A tyrosine on a helix, with several arginines and a few hydrophobic residues nearby, marked the site on the target, a PBP superfamily domain-containing protein from Gammaproteobacteria. The binder was an antibody Fv.

Target sequence: MLAVVLWCCTVKSAAASTVVVNNSVVLDKLTSAQLRSIFTMRQIQWPDGSPIYVVVLPDDSAEHQRFSREQLRLFPYQLTNIWDRQSFSGTASRPWLAKDQAHMMELLRTTPGSIGYVEQYQADPAVKEVRIE

Starting design: VH: QVQLQQPGAELVKPGASVKLSCKASGYTFTDNVMNWVKQRPGQGLEWIGNIFPEDGETNYNERFKSKATLTVDTSSSTAYMQLSSLTSDDSAVYYCARQDDEVLVMAYWGQGTLVTVSA VL: EIVMTQAAPSVPVTPGESVSISCRSSKSLLTSDGEGPLYWFLQRPGQSPQLLIYRYSHRYSGVPDRFSGSGSGTAFTLRISRVEAEDVGVYYCLQDFEEPYTFGAGTKLELK

Predicted structure:
Amino acid sequence: MLAVVLWCCTVKSAAASTVVVNNSVVLDKLTSAQLRSIFTMRQIQWPDGSPIYVVVLPDDSAEHQRFSREQLRLFPYQLTNIWDRQSFSGTASRPWLAKDQAHMMELLRTTPGSIGYVEQYQADPAVKEVRIE
Amino acid sequence: QVQLQQPGAELVKPGASVKLSCKASGYTFTDNVMNWVKQRPGQGLEWIGNIFPEDGETNYNERFKSKATLTVDTSSSTAYMQLSSLTSDDSAVYYCARQDDEVLVMAYWGQGTLVTVSA
Amino acid sequence: EIVMTQAAPSVPVTPGESVSISCRSSKSLLTSDGEGPLYWFLQRPGQSPQLLIYRYSHRYSGVPDRFSGSGSGTAFTLRISRVEAEDVGVYYCLQDFEEPYTFGAGTKLELK
Repeated sequence: MLAVVLWCCTVKSAAASTVVVNNSVVLDKLTSAQLRSIFTMRQIQWPDGSPIYVVVLPDDSAEHQRFSREQLRLFPYQLTNIWDRQSFSGTASRPWLAKDQAHMMELLRTTPGSIGYVEQYQADPAVKEVRIE
Repeated sequence: QVQLQQPGAELVKPGASVKLSCKASGYTFTDNVMNWVKQRPGQGLEWIGNIFPEDGETNYNERFKSKATLTVDTSSSTAYMQLSSLTSDDSAVYYCARQDDEVLVMAYWGQGTLVTVSA
Repeated sequence: EIVMTQAAPSVPVTPGESVSISCRSSKSLLTSDGEGPLYWFLQRPGQSPQLLIYRYSHRYSGVPDRFSGSGSGTAFTLRISRVEAEDVGVYYCLQDFEEPYTFGAGTKLELK
């Protein structure tokens, strides 16, 4: 009797997000706490003092919902409330909005200091992947 | 099965500090936010704060910032809350409560630790 | 800070009846997707709180369908149809729209 071993290919968390920065950003990894600080607009400068330009997808996009829940451990409405509160009080601006993943990559390629996320990242010389630890 | 184990009671003197523990099992400790909640006898619930166990980031209710300090020990899968400068107002049950993966709210609760501050 | 108000401290009910428990927020909890950061918990005597309803109206795993949530904006209702003896306890609403997260003062459900 031949034992059949079922080999199950698991994809990363069904479309796990890749954090991507413009090539001008001088780092290649972030902690989860740093990622949350950046995307909640609590951290607005890179370590060298240059400004961070945060780019997000729309609240109702599946990509944004997965990124917010899985990487930031926040619901999109919690994140939006944080941005609205900071914008209203004048302590930070809202993130830039990309229409879709193609527009996200366009903004990341052309904007020094920018950070965003995509699913199914493809290498591009103007940007680089950031490892989250 | 997710379990959050808390000691049943702590008796402490006014002016002292106490460190309350919440030992987690049945899941990967670093994956989920841990909350702490206070309940005075016969009264309602107050959110104290939370901690992200992966990196130790904390968020506090302003009313508890000078009272409570949240920490974790990932090697033992244990969350801690230290309460300082205890007074009779600190006599209460203190719960730890883990956020659920899908609903991102306090779905898994410990049984609570009764802290009694008495001379 | 968002104040959550449960105006009724207790509600007596006869088993088999339906009851509604109200909660109001001092600030609108509306979100862009129409679901709000409003939750209901039950604390039975001598027990820890347990989650019943999340995001206004969704029943958490294992919660009987006689529990339903409704409302939006600043006014929210937990409805319990065909109340059973095991439903006795204190019901709390909670918001997690902004920190600090805040609970209502609770509404005690008592059997006559």

All structures and changes in binding were computed, not measured. Numbering is sequential along each chain; binder residues carry the prefix VH or VL, and unprefixed residues are the target's. Each step was made on, and compared with, the best design so far, termed the reference.

Step 1 was VL Y101→F in CDR-L3, where the tyrosine grazed Q78. The variant was predicted to hold the target about as tightly as the reference and was not kept. The phenylalanine made no lasting contact, suggesting that the hydroxyl had contributed little in this pose.

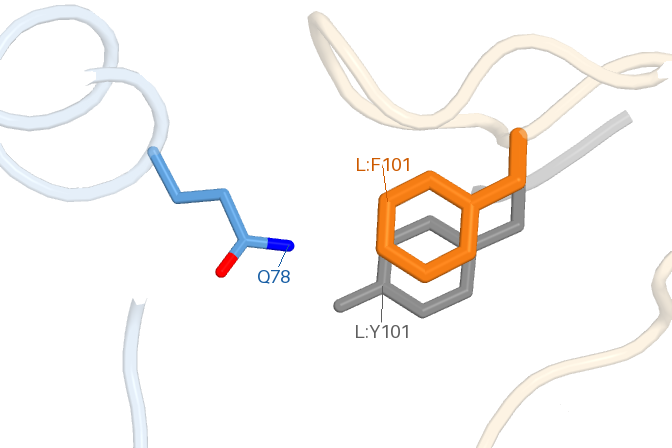
VL Y101→F beside Q78, with the old side chain in gray, the new one in orange and the target residue in blue. Dashes in these pictures mark polar contacts in a single prediction; only those that persist from model to model count as bonds in the text.

Step 2, VH F52→W, changed a CDR-H2 phenylalanine that lay against R36. The substitution made predicted binding far better, and the variant became the reference. Tryptophan still met R36 and also reached R73 and L74. Elsewhere, VH E54 gained a hydrogen bond to the A33 backbone, VL F97 settled against Y77, and VL R55 approached the like-charged R69. The larger indole probably bridged the R36 helix and the R73 loop, its face suiting both arginine and leucine.

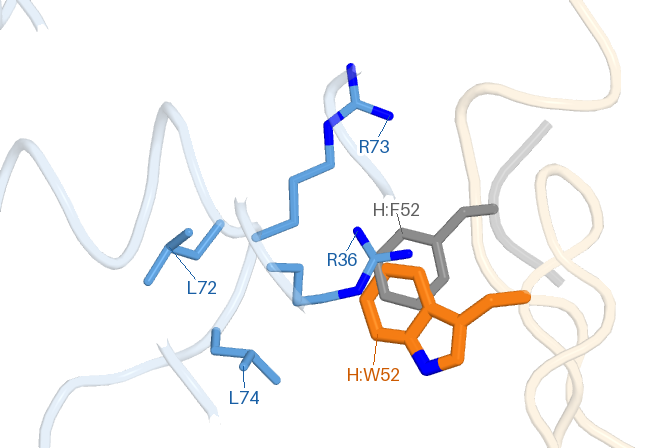
VH F52→W with R36, L72, R73 and L74.

In step 3, VL G36→L replaced a CDR-L1 glycine that lightly touched Y77. Carrying it, the binder was expected to attach less firmly, and it was dropped. Leucine found no steady partner, while VL D33 lost hydrogen bonds to Q65 and Y77, and VL E35 left F75. Glycine may have permitted a loop shape that placed these neighbors.

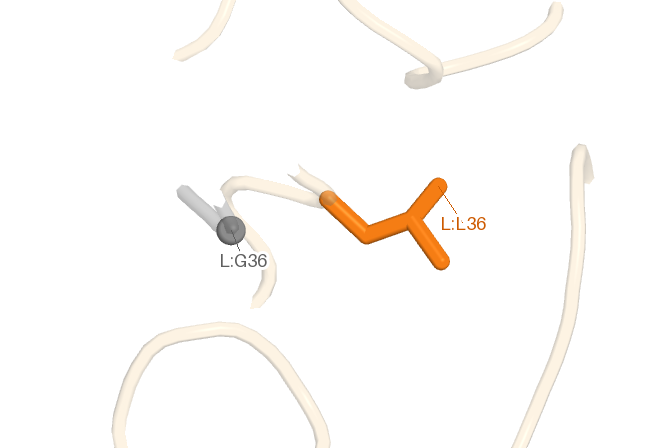
VL G36→L, with no target residue near enough to be drawn.

Step 4, VL S32→R, altered a CDR-L1 serine at the fringe of D59 and D60. Predicted affinity stayed about the same, and the reference stood. Arginine likewise only brushed the aspartates, apparently gaining little from opposite charge without a salt bridge.

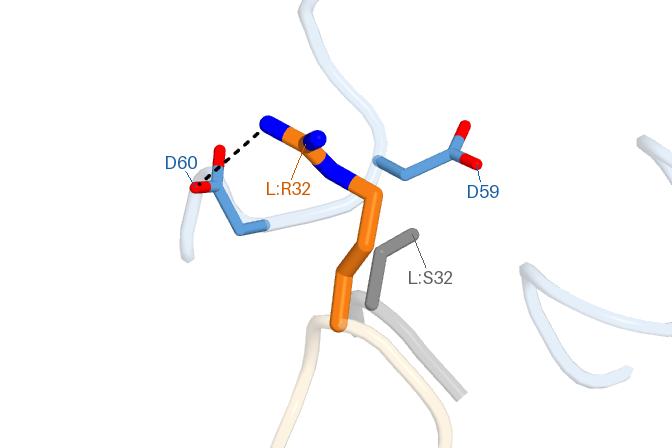
VL S32→R near D59 and D60.

Step 5 was VH D31→I in CDR-H1, where the aspartate's backbone hydrogen-bonded to R73. Binding was expected to hold roughly level, and aspartate was retained. Isoleucine preserved the bond and added packing against R73, which seemed worth little or merely offset the lost charge.

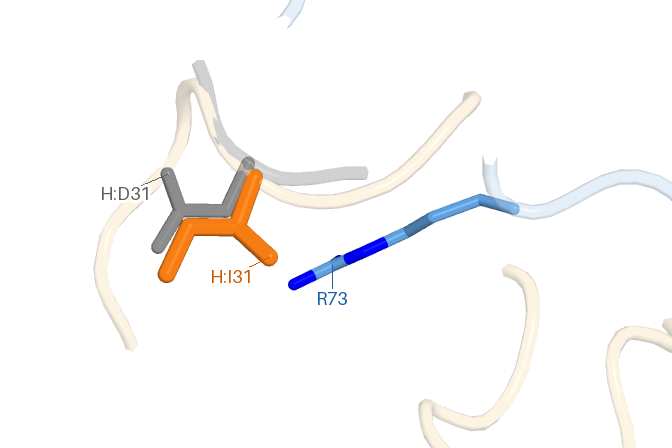
VH D31→I beside R73.

Step 6, VH D31→E, revisited that backbone partner of R73. The substitution appeared to leave computed affinity about where it was and was not adopted. The hydrogen bond again survived, and its main-chain origin probably explained the tolerance of both replacements.

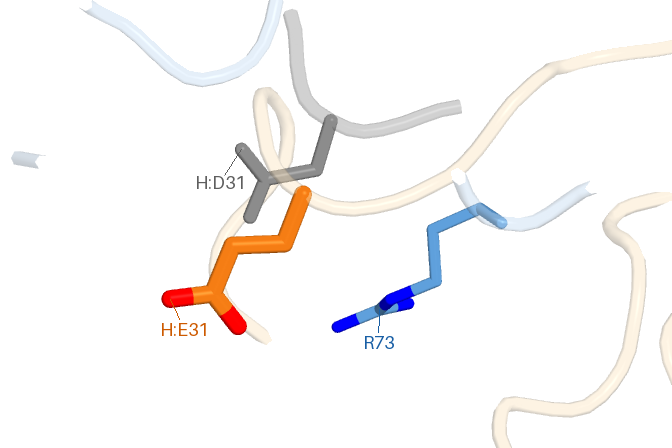
VH D31→E beside R73.

In step 7, VH L104→I changed a CDR-H3 leucine nestled among R69, R73, L74 and F75. The modelled grip was about as tight as that of the reference, which was retained. Isoleucine only skimmed F75, but VH D101 gained a backbone hydrogen bond to R73, VH E102 a salt bridge with R69, and VH V103 packing on R69. Hydrogen bonds from VL D33 to Q65 and VL Y101 to Q78 disappeared, as did the closeness of VL R55 to R69. Gains and losses plausibly cancelled.

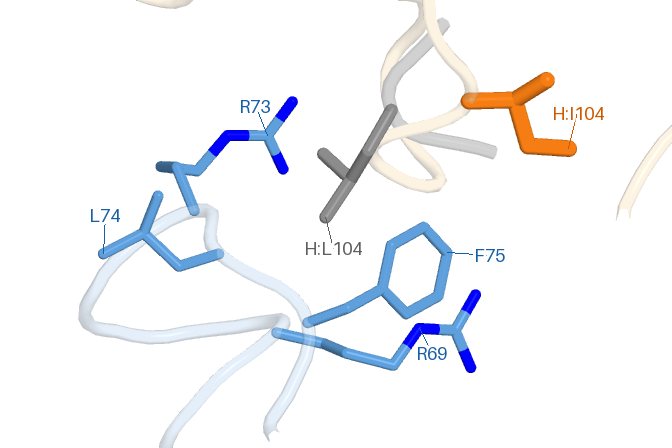
VH L104→I with R69, R73, L74 and F75.

Step 8, VH W52→G, removed the side chain spanning R36, R73 and L74. This made predicted binding far worse and was rejected. The binder could not be placed reliably, so its contacts were unknown, but losing the indole presumably removed an anchor.

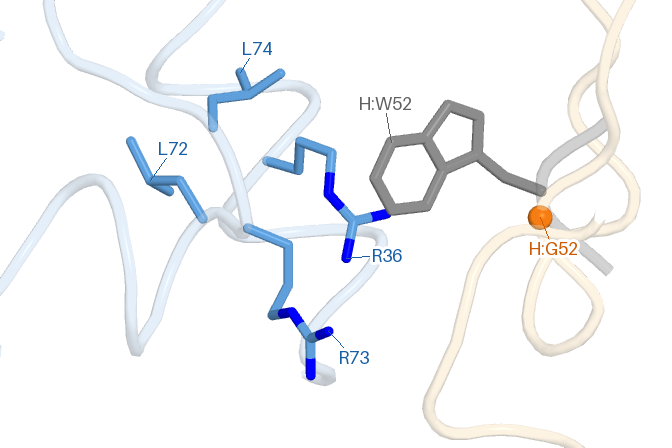
VH W52→G with R36, L72, R73 and L74.

Step 9 was VH D55→V in CDR-H2, where the aspartate rested on A33. With it, the binder was predicted to attach far less firmly, and the reference stood. Valine merely grazed S37, VH W52 lost R73, and VH L104 lost R69. New links from VL D96 to Q78 and VL E99 to R85 did not compensate. A branched, nonpolar residue may have unsettled the loop in an arginine-rich region better suited to an acid.

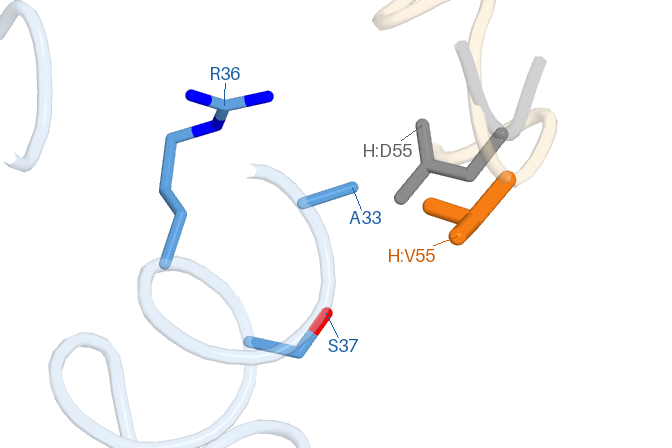
VH D55→V with A33, R36 and S37.

In step 10, VH W52→R replaced the ring lying on R36, R73 and L74. Predicted affinity went down sharply, and tryptophan stayed. Arginine kept only R36, bringing like charges together. Although VH E54 formed a salt bridge with R36, VH L104 left R69 and VL F97 left Y77. Repulsion and lost aromatic packing probably both contributed.

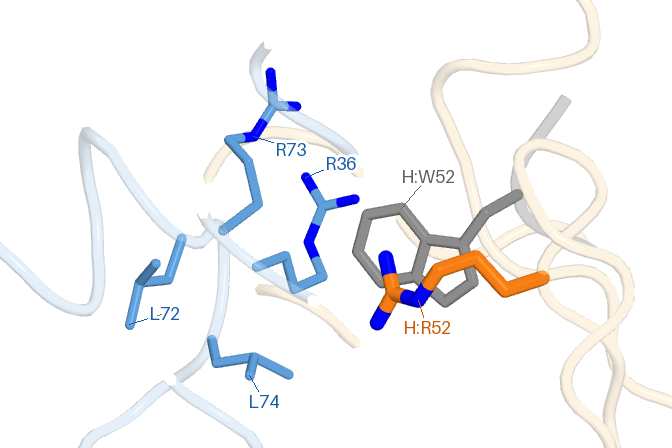
VH W52→R with R36, L72, R73 and L74.

Step 11, VH E54→Y, changed a CDR-H2 glutamate that lay against A33 and hydrogen-bonded to its backbone. Binding was expected to fall steeply, and the variant was discarded. Tyrosine touched A33 and Q34 without that bond, while VH W52 lost R73 and L74, and VH D55 lost A33. The carboxylate had likely fastened the loop near the start of the helix, helping to position the tryptophan.

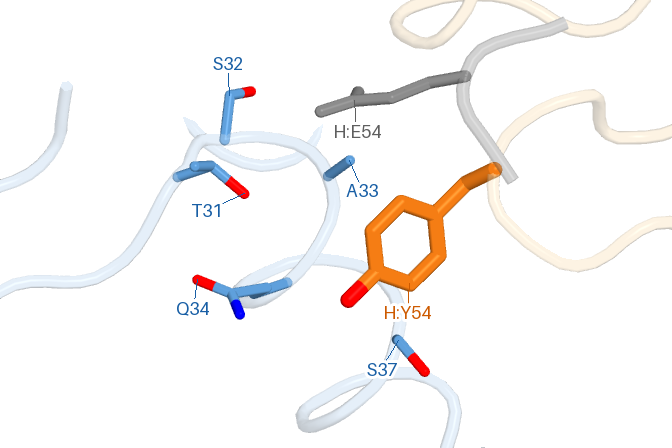
VH E54→Y with T31, S32, A33, Q34 and S37.

Step 12 was VL R55→Y in CDR-L2, where the arginine sat close to R69. The substitution appeared to leave computed affinity higher and was carried forward. Tyrosine hydrogen-bonded to R69 and packed against it and F75. VL D96 gained a backbone hydrogen bond to Q78, although VL E35 left F75 and Y77. The benefit probably came from exchanging a repelling charge for a neutral ring suited to both neighbors.

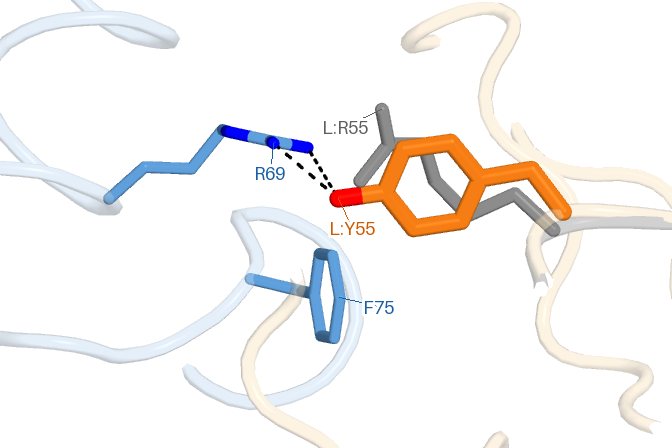
VL R55→Y with R69 and F75.

Step 13, VH D55→L, returned to the aspartate resting on A33. The variant was predicted to hold the target far more loosely than the reference and was set aside. Leucine scarcely reached S37, VH W52 lost R73, and hydrogen bonds from VH E54 to A33 and VL D96 to Q78 broke. As with valine, a hydrophobic residue seemed to disturb the seating of CDR-H2.

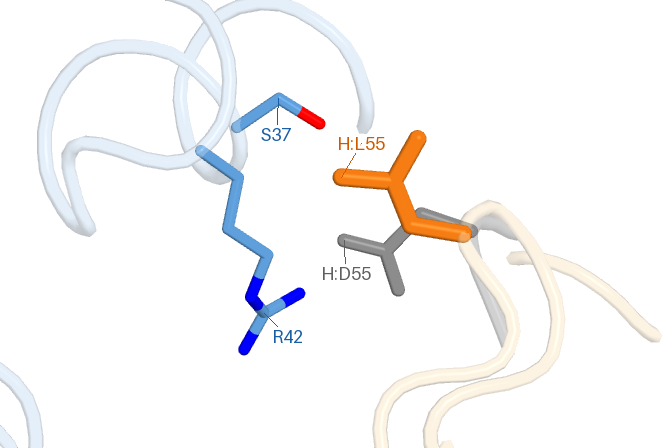
VH D55→L with S37 and R42, the old binder overlaid on the new pose.

In step 14, VL F97→L altered a CDR-L3 residue that leaned on Y77 and hydrogen-bonded to N81 through its backbone. This made modelled binding worse, so phenylalanine remained. Leucine still met Y77, but the N81 bond vanished and VL D33 left P76, while VL E99 gained a salt bridge with R85. The aromatic ring may have held the backbone in a better position along this helix.

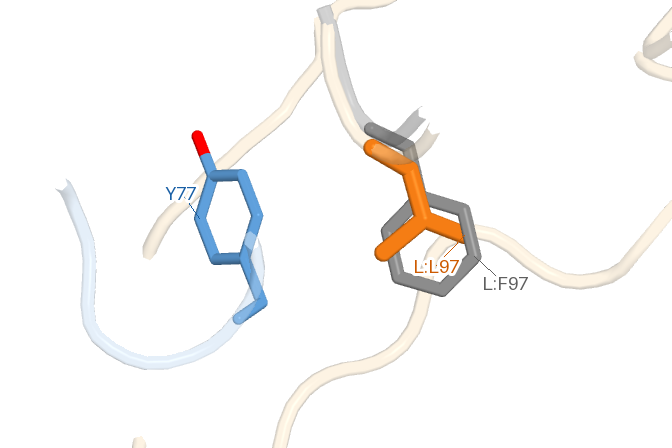
VL F97→L beside Y77.

Step 15 was VH V103→L in CDR-H3, where valine made glancing contact with F75. Carrying it, the binder was expected to attach more firmly, and it became the reference. Leucine only brushed R69 and F75, so the contacts did not explain the gain.

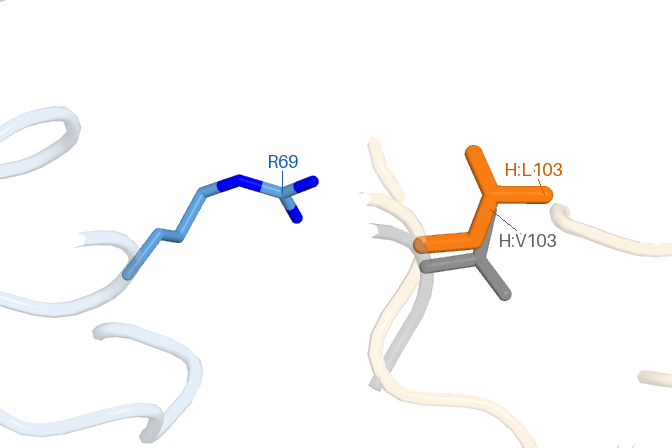
VH V103→L beside R69.

Step 16, VH N32→Y, changed a CDR-H1 asparagine in marginal contact with R73. Predicted affinity dropped greatly, and the substitution was rejected. Tyrosine packed against R73 with no evident loss elsewhere, leaving the result unexplained by contacts.

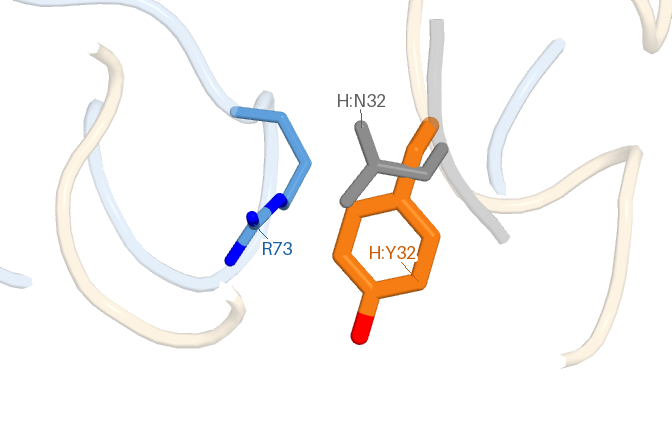
VH N32→Y beside R73.

In step 17, VH W52→F restored the starting residue in place of the indole touching R36, R73 and L74. Binding was expected to fall sharply, and the reference stood. Phenylalanine reached only R36, and VH E54 traded its hydrogen bond to the A33 backbone for a salt bridge with R36. Aromatic character alone seemed insufficient without the reach of tryptophan.

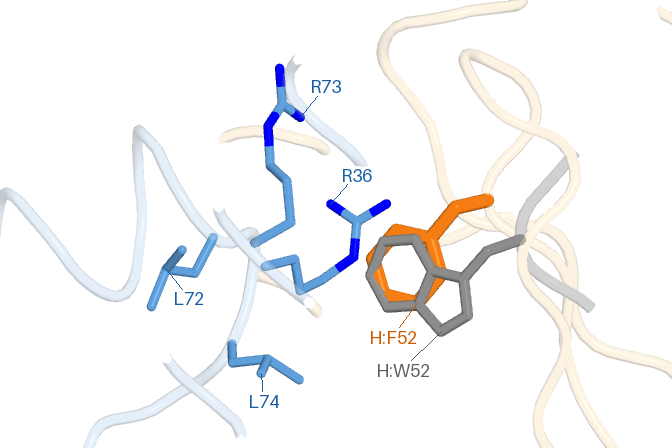
VH W52→F with R36, L72, R73 and L74.

The best design overall carried VH F52→W + VH V103→L + VL R55→Y. It was predicted to bind far better than the start, with moderate confidence in the modelled interface.

Final design: VH: QVQLQQPGAELVKPGASVKLSCKASGYTFTDNVMNWVKQRPGQGLEWIGNIWPEDGETNYNERFKSKATLTVDTSSSTAYMQLSSLTSDDSAVYYCARQDDELLVMAYWGQGTLVTVSA VL: EIVMTQAAPSVPVTPGESVSISCRSSKSLLTSDGEGPLYWFLQRPGQSPQLLIYYYSHRYSGVPDRFSGSGSGTAFTLRISRVEAEDVGVYYCLQDFEEPYTFGAGTKLELK

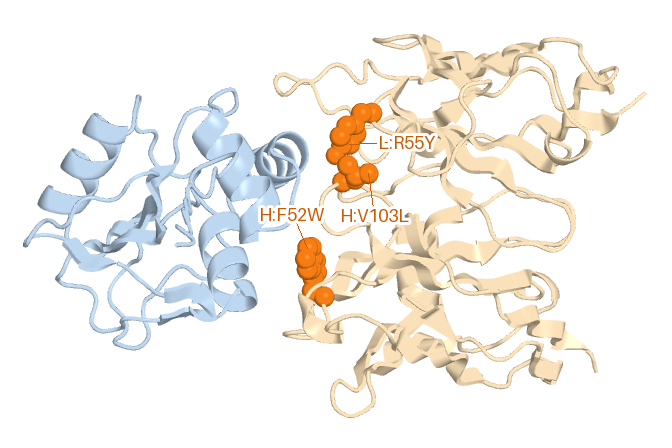
The whole final complex, with the target in pale blue, the binder in pale orange and side chains that differ from the start as orange spheres.

Against this target, the predictions favored above all a tryptophan at VH 52 spanning R36, R73 and L74, supported by acidic VH E54 and VH D55 at A33. They also favored tyrosine over arginine at VL 55, facing R69 and F75, and, for unclear reasons, leucine over valine at VH 103. Around Y77, phenylalanine at VL 97 and glycine at VL 36 were each preferred to leucine. The substitutions tried at VH 31, VH 104, VL 32 and VL 101 made little predicted difference. The predictions argued against smaller or positively charged residues at VH 52, aliphatic residues at VH 55, and tyrosine at VH 32 or VH 54.